# Recognition of dipicolinate synthase subunit A by a minibinder

The target was dipicolinate synthase subunit A from Bacillota, or possibly one domain of it.

Target sequence: MSSLLSGTKIAVLGGDDRELILISELVKRGAILKVAGFPSSKLCDGASAVNSVEDACREAKVVILPLPGTSLEGIIRAVYAEGELKLSEKAIDVLAENALVIIGSARPFLREWVGRYKLRLLEIAEMNDIAIMNSIPTAEGAIQIAMEESKITIHGSRSLIVGFGRIAITLARTLKALGSDVTVVARDEGQMARAYEMGCKRAGYSELAEAIRHSDFVFNTVPSMVINRNVLKKAQSEALIIDLATQPGGTDFEAANEYGFKAILAPGLPGKVAPISAGKILAEVVPRLIIKELAKMGQNLVLE

Starting binder: SIPPYREVAREYRKLGYLPAYDIYQGRADDLLDARGRPLDIVIVRFRNDRGDTESVEALVTPDDFF

Co-folded model of the target and the binder:
Amino acid sequence: MSSLLSGTKIAVLGGDDRELILISELVKRGAILKVAGFPSSKLCDGASAVNSVEDACREAKVVILPLPGTSLEGIIRAVYAEGELKLSEKAIDVLAENALVIIGSARPFLREWVGRYKLRLLEIAEMNDIAIMNSIPTAEGAIQIAMEESKITIHGSRSLIVGFGRIAITLARTLKALGSDVTVVARDEGQMARAYEMGCKRAGYSELAEAIRHSDFVFNTVPSMVINRNVLKKAQSEALIIDLATQPGGTDFEAANEYGFKAILAPGLPGKVAPISAGKILAEVVPRLIIKELAKMGQNLVLE
Amino acid sequence: SIPPYREVAREYRKLGYLPAYDIYQGRADDLLDARGRPLDIVIVRFRNDRGDTESVEALVTPDDFF
Repeated sequence: MSSLLSGTKIAVLGGDDRELILISELVKRGAILKVAGFPSSKLCDGASAVNSVEDACREAKVVILPLPGTSLEGIIRAVYAEGELKLSEKAIDVLAENALVIIGSARPFLREWVGRYKLRLLEIAEMNDIAIMNSIPTAEGAIQIAMEESKITIHGSRSLIVGFGRIAITLARTLKALGSDVTVVARDEGQMARAYEMGCKRAGYSELAEAIRHSDFVFNTVPSMVINRNVLKKAQSEALIIDLATQPGGTDFEAANEYGFKAILAPGLPGKVAPISAGKILAEVVPRLIIKELAKMGQNLVLE
Repeated sequence: SIPPYREVAREYRKLGYLPAYDIYQGRADDLLDARGRPLDIVIVRFRNDRGDTESVEALVTPDDFF
């Protein structure tokens, strides 16, 4: 079968079970894969396990890093690696000319390296299709935690959702479908209108302390501290706080612990709760992004 | 003493468990990481593919992904 990725050298560095689904799809499309951070026993036929990021990246036209990206020092999340997997400048240097770097979000050091080596960078974590599709396992995972860590049903509960972006919209819809009384905290008038249309109660941030007062479940989606000490003082002691924002979240966890709240930080749920479904999302989107970027390079060459 | 997150995660991975989420327990007293940052105490919930759950206290820094 002819494929636009046939013969394309692709490096995959780290990740979890989601990357296994993506790797399989890329192999099916004819790409030549070298993978660091997985034992060979986890990889499908057609993907080669290698011992270093440099060996994976050598002459690769595309290098794929996980949605969580790296630490500030370049450590790559790799749940199956025996040791530490770290991105190096050498690995970037050995990439093919004009290579494409795909990552969830790049740290400053990687942006500098990509610029220095005149590579292309694609940060996919905030792309609408990725973020909206990943909101599905995120919302389901958040509700799974609520069910496991609470003694009441979602049905008939009072749920507070802080923020109304792509995750919060899906979560609100799902909680409403389960029969929860949902209140949304937002600032944007369009978000407030959508919450109203969905049958949710609405509050501004100046009303957060009053909105939390009777909540059974509190879901945060905002990556800044909005559930602070003063807000927590108003919450009922039985409230379960589930913070879905990236670390460190938007909850004052020290204050929550001091006041006796069960407060949970749970970023990155898609890969933890539904790795097959989340892997299928990557397998749908990432090959398309690669083909699109490679077509841009080929189109430019033809037109010259 | 409360073990580092990465050590606990490594041992549980050998048993087929991956971290699911954590529950914040407080700041570790005067313990610092290698960069001088304070350590926090969490209860980490680990889950296997059958849905079995294990819970363990661990010391964490901002760099601990799960």

All structures and effects described here were computed predictions, and none was confirmed by experiment.

## The first strand and the following loop

The first variant combined Y21F and Y24I in the binder's first strand. Y21 lay against target I145, E149, I264 and A266 and hydrogen-bonded to E148 and E149. Y24 rested on target F253 and N257 and paired its backbone with A263. Together the substitutions were predicted to impair binding severely. No reliable pose emerged, so the loss of the hydroxyl at 21 could not be separated from that of the ring at 24. The starting design remained the template.

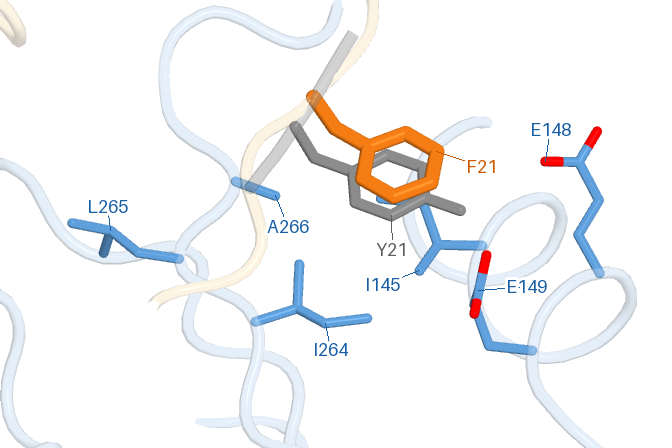
Y21F beside target I145, E148, E149 and I264, with the old side chain gray, the new one orange and target residues blue. These views use one predicted model apiece and draw its polar contacts as dashes; some don't hold up in repeat predictions, and the text doesn't count them.

L31D altered a binder loop residue that had no stable target contact. It was predicted to improve binding and entered the template. The aspartate also lacked a steady partner, but binder R27 gained a salt bridge to target E254, and binder F66 settled against target I76 and R77. The effect was probably indirect, perhaps through the loop's conformation.

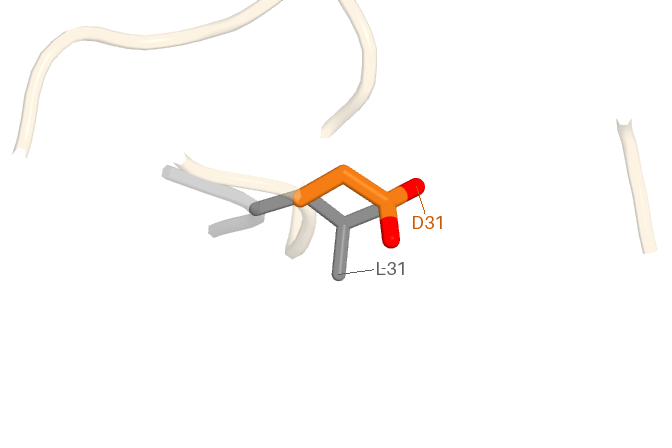
L31D, with no target residue near enough to be drawn.

## The first helix

R13L replaced a helix arginine that hydrogen-bonded to the backbone of target V79 and leaned on Y80. Predicted binding was essentially unchanged, and the template kept arginine. Leucine preserved only the Y80 contact, suggesting that the hydrogen bond contributed little.

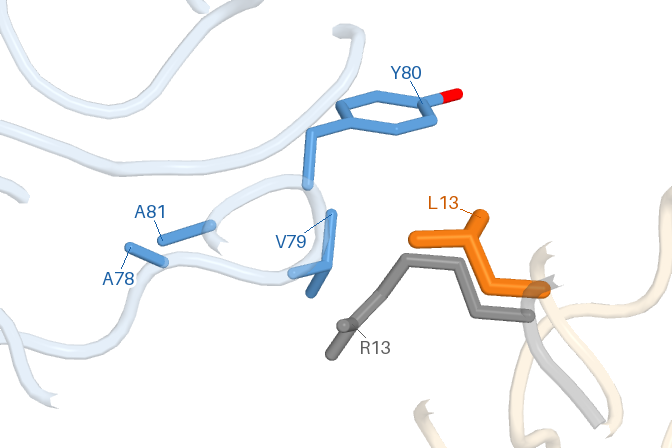
R13L beside target A78, V79, Y80 and A81.

R6M, R13Y and R35L were made together. R6 grazed target I75 and E84, R13 met target V79 and Y80, and the loop residue R35 formed a salt bridge with target E73. This variant was predicted to impair binding greatly and was discarded. It could not be placed reliably on the target. Removing positive charges near glutamates may have mattered, although no single substitution could be blamed.

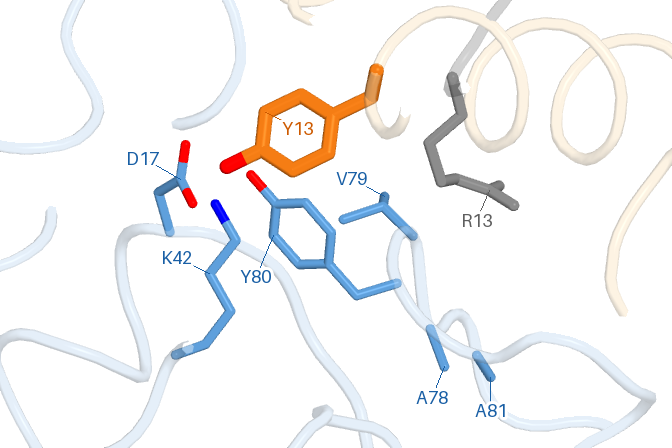
R13Y, with the variant laid onto the earlier pose, near target A78, V79, Y80 and A81.

## The paired strand and the contacts around it

The next variant carried D22Y and E57P. D22 paired its backbone with target L265, while E57, in the binder's third strand, had no lasting target contact. The pair was predicted to improve binding, and both were carried forward. Y22 kept the backbone pairing and added packing against target P267, whereas P57 made no steady contact. Binder F65 moved from target Q247 and L265 to T70, S71 and R77, and binder F66 left target T70. Aromatic rings often stack well on proline, but that contact was only one possible source of the gain.

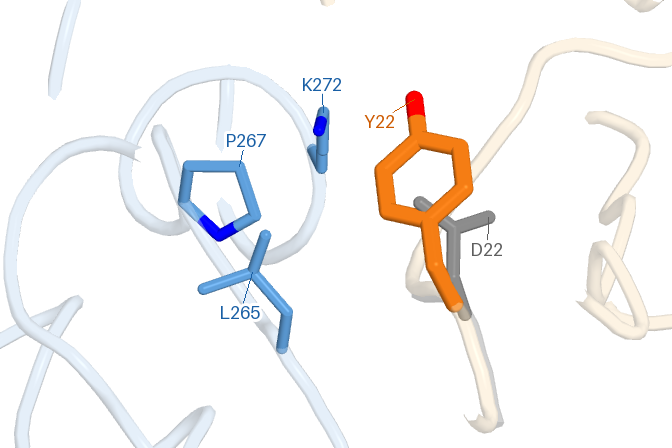
D22Y beside target L265, P267 and K272.

R6I, R13F and A20Q followed. In this template R6 formed a salt bridge with target E84, R13 hydrogen-bonded to the backbone of target A81, and A20 brushed target L269 and K272. The combination was predicted to impair binding sharply and was dropped. I6 had no stable partner, F13 lay on target Y80, and Q20 remained marginal. Farther away, binder Y21 and R47 lost their polar bonds to target E148. These losses around E84 and E148 plausibly contributed.

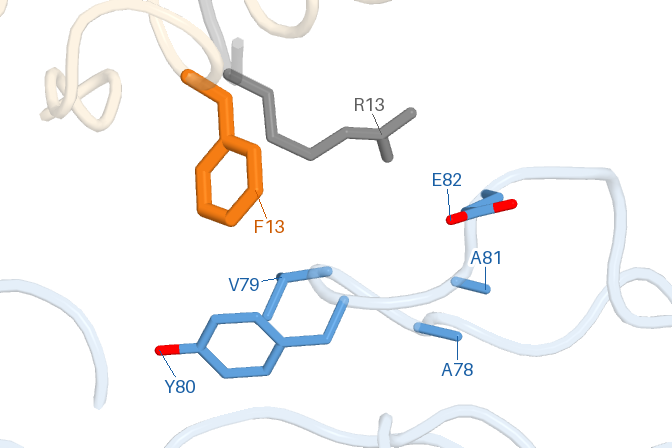
R13F beside target V79, Y80, A81 and E82.

Another variant joined R13L to F66M. R13 bonded to the backbone of target A81, and the terminal F66 lay against target Q247, L265 and P267. Little change in binding was predicted, so the template stood. L13 touched target Y80, while M66 reached target T70 and S71 and made a backbone hydrogen bond to R77. Binder F65 left that patch for target L265. The tail residues appeared to trade places, which may have cushioned the change.

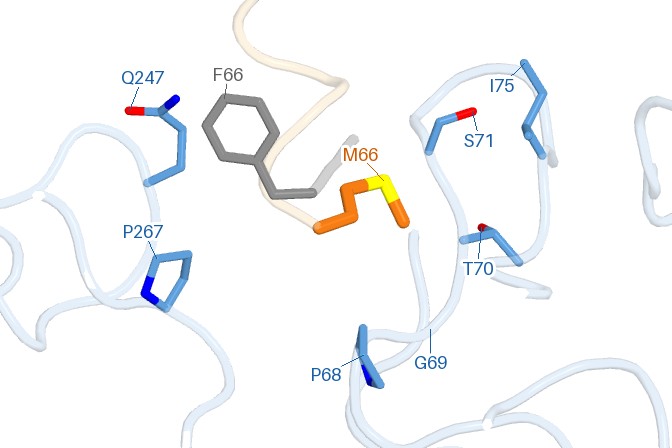
F66M among target P68, T70, S71, Q247 and P267.

R13K was then combined with Y21L. R13 again met the backbone of target A81, and Y21 spanned target I145, I264 and A266 while bonding to E148 and E149. These substitutions were predicted to impair binding heavily, and neither was kept. K13 hydrogen-bonded to the target backbone at A78, V79 and A81. L21 retained only target I145 and I264, and binder I23 lost its contact with I264. Because position 13 had tolerated even leucine, the likelier cause was Y21L, which removed both ring and hydroxyl.

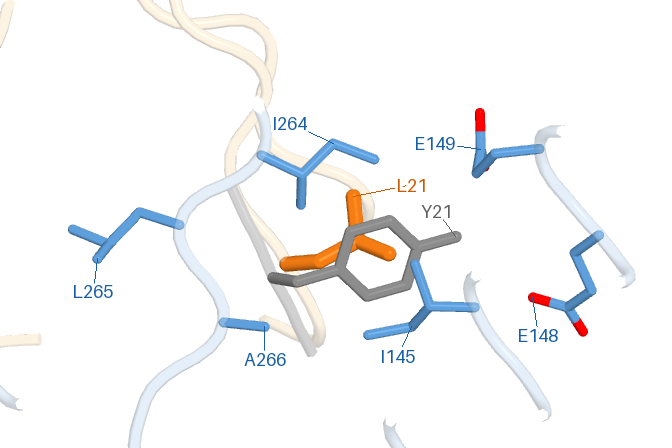
Y21L beside target I145, E148, E149, I264 and A266.

P19D, R47Y and P62V altered separate parts of the binder. P19 and P62 only skimmed target K272 and Q247, respectively, whereas R47, in the second strand, formed a salt bridge with target E148. Binding was predicted to stay about level, and the variant was set aside. D19 gained a salt bridge to target R77, Y47 hydrogen-bonded to E148, and V62 stayed peripheral. Binder Y22 bonded to target K272, but binder R13 approached the like-charged R77. Gains and losses may have cancelled.

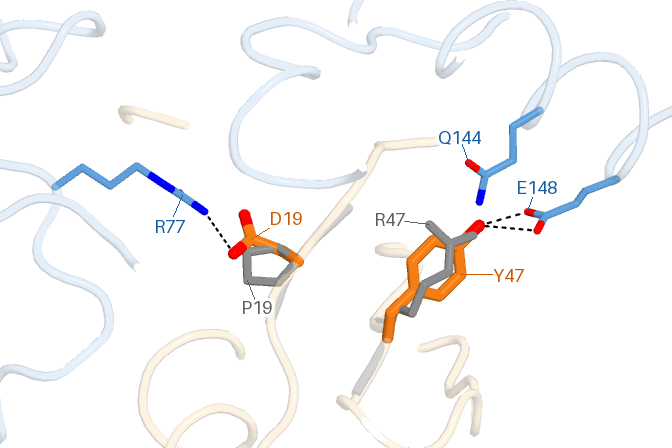
R47Y and P19D with target R77, Q144 and E148.

Y22V alone replaced the tyrosine that paired with the backbone of target L265 and covered P267. It left predicted binding much as before, and tyrosine stayed in the template. Valine maintained the backbone bond and packed against L265 instead. The position apparently did not require a ring, perhaps because valine suits a strand and found its own nonpolar contact.

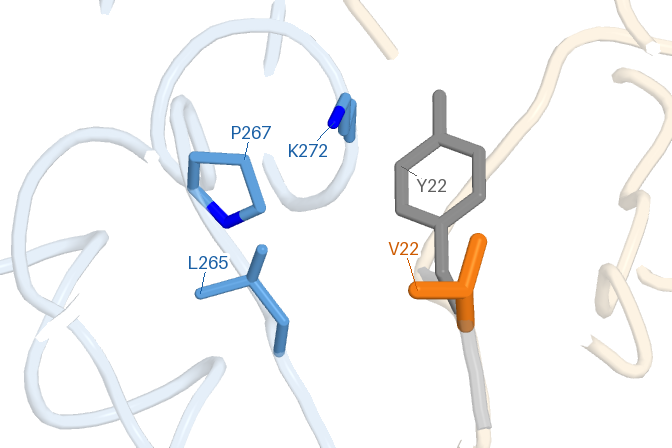
Y22V beside target L265, P267 and K272.

Q25L and F66Y changed a strand residue that lightly touched target N257 and the tail residue lying on target Q247, L265 and P267. No appreciable effect on binding was predicted, and neither was adopted. L25 made a backbone hydrogen bond to N257, and Y66 shifted to target T70, S71 and R77. The tail again seemed to have alternative placements of similar value.

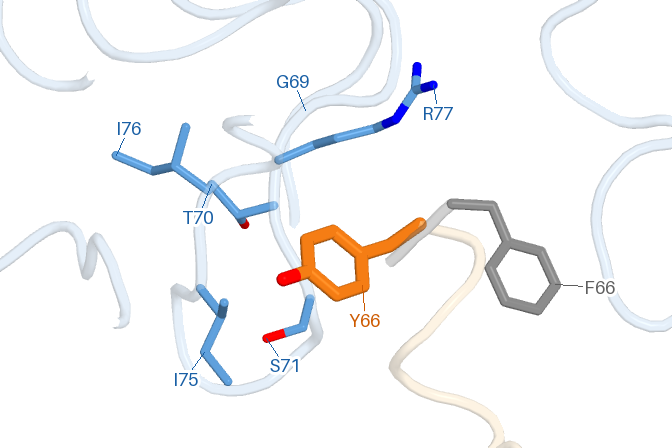
F66Y, with the old binder laid onto the new pose, near target T70, S71 and R77.

R13P was paired with Y24R. R13 bonded to the backbone of target A81, while Y24 lay across target F253, E254 and N257 and paired with A263. Predicted to impair binding drastically, this variant was discarded. It yielded no dependable pose. Proline may have disrupted the helix, and arginine may have replaced the flat ring poorly, but their effects were not separable.

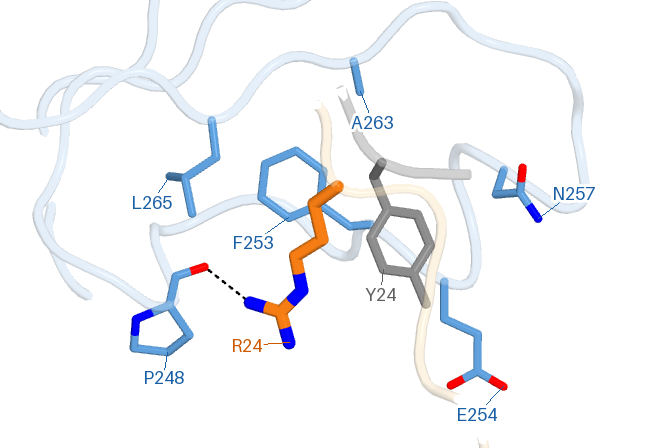
Y24R beside target F253, E254, N257 and A263.

## The first strand and the binder loops

R27K, D29P and P57E came together, the last restoring the original glutamate. R27 formed a salt bridge with target E254, and neither D29 nor P57 had a steady target contact. The set was predicted to improve binding and became the template. K27 packed against E254 without the salt bridge, while P29 and E57 had no stable partners. The contacts did not explain the gain, although proline might have stiffened the loop.

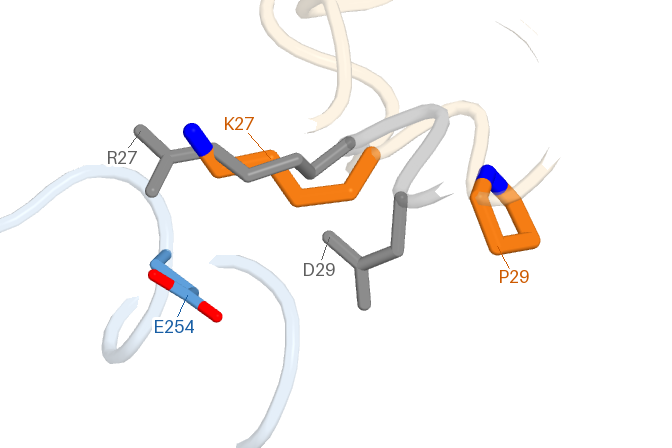
R27K and D29P with target E254.

Y21F was next combined with K27A. Y21 still sat on target I145, I264 and A266 and hydrogen-bonded to E148 and E149, and K27 touched target E254. The two were predicted to impair binding strongly and were not retained. F21 preserved the tyrosine's packing but lost its hydrogen bonds, and A27 no longer reached E254. An important role for the hydroxyl would fit every variant at position 21, although K27A could also have contributed.

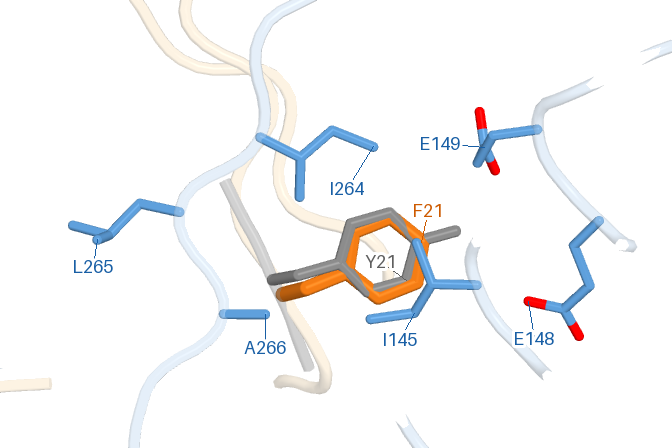
Y21F among target I145, E148, E149, I264 and A266.

T61S removed a methyl group from a binder loop residue that made only glancing contact with target Q247. The substitution was predicted to impair binding, so threonine stayed. Serine touched Q247 just as lightly, leaving the loss unexplained by contacts.

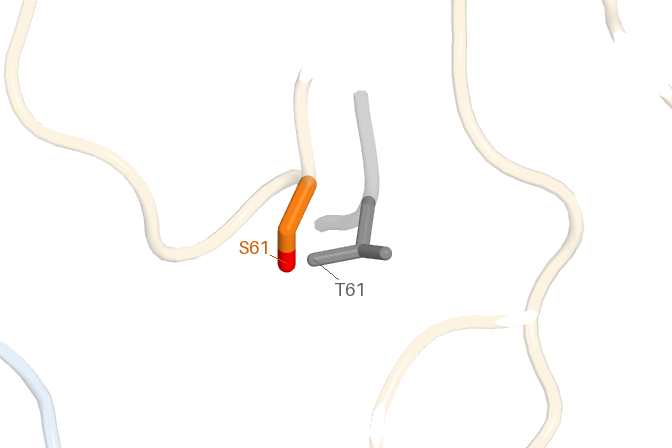
T61S, with no target residue close enough to be shown.

## The whole interface

The best design carried D22Y, R27K, D29P and L31D, which together were predicted to improve binding greatly over the start. Its interface was modelled with confidence.

Final binder: SIPPYREVAREYRKLGYLPAYYIYQGKAPDDLDARGRPLDIVIVRFRNDRGDTESVEALVTPDDFF

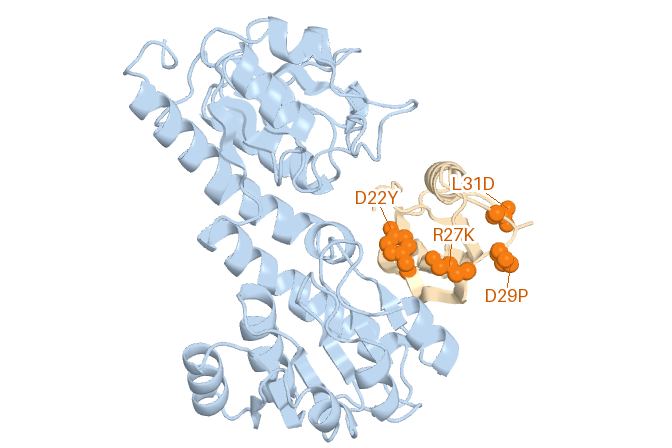
The final complex, with the target pale blue, the binder pale orange and side chains that differ from the start as orange spheres.

The predictions favored a binder strand paired through positions 22 and 24 with the backbone of target L265 and A263. Tyrosine suited binder position 21, where its ring met nonpolar residues and its hydroxyl could reach target E148 and E149. Binder R45 and R47 formed salt bridges with the same glutamates. Tyrosine also suited position 24, against target F253, while position 22 accepted tyrosine or valine.

Around this core, the favored binder had D31, threonine rather than serine at 61, and K27 with P29, a pair whose separate contributions remained unknown. Position 13 tolerated leucine, and position 66 took methionine or tyrosine in combined variants. The predictions argued against replacing Y21 or Y24, removing R6 and R13 together, or putting proline at helix position 13, although each of these cautions rested on variants with more than one substitution.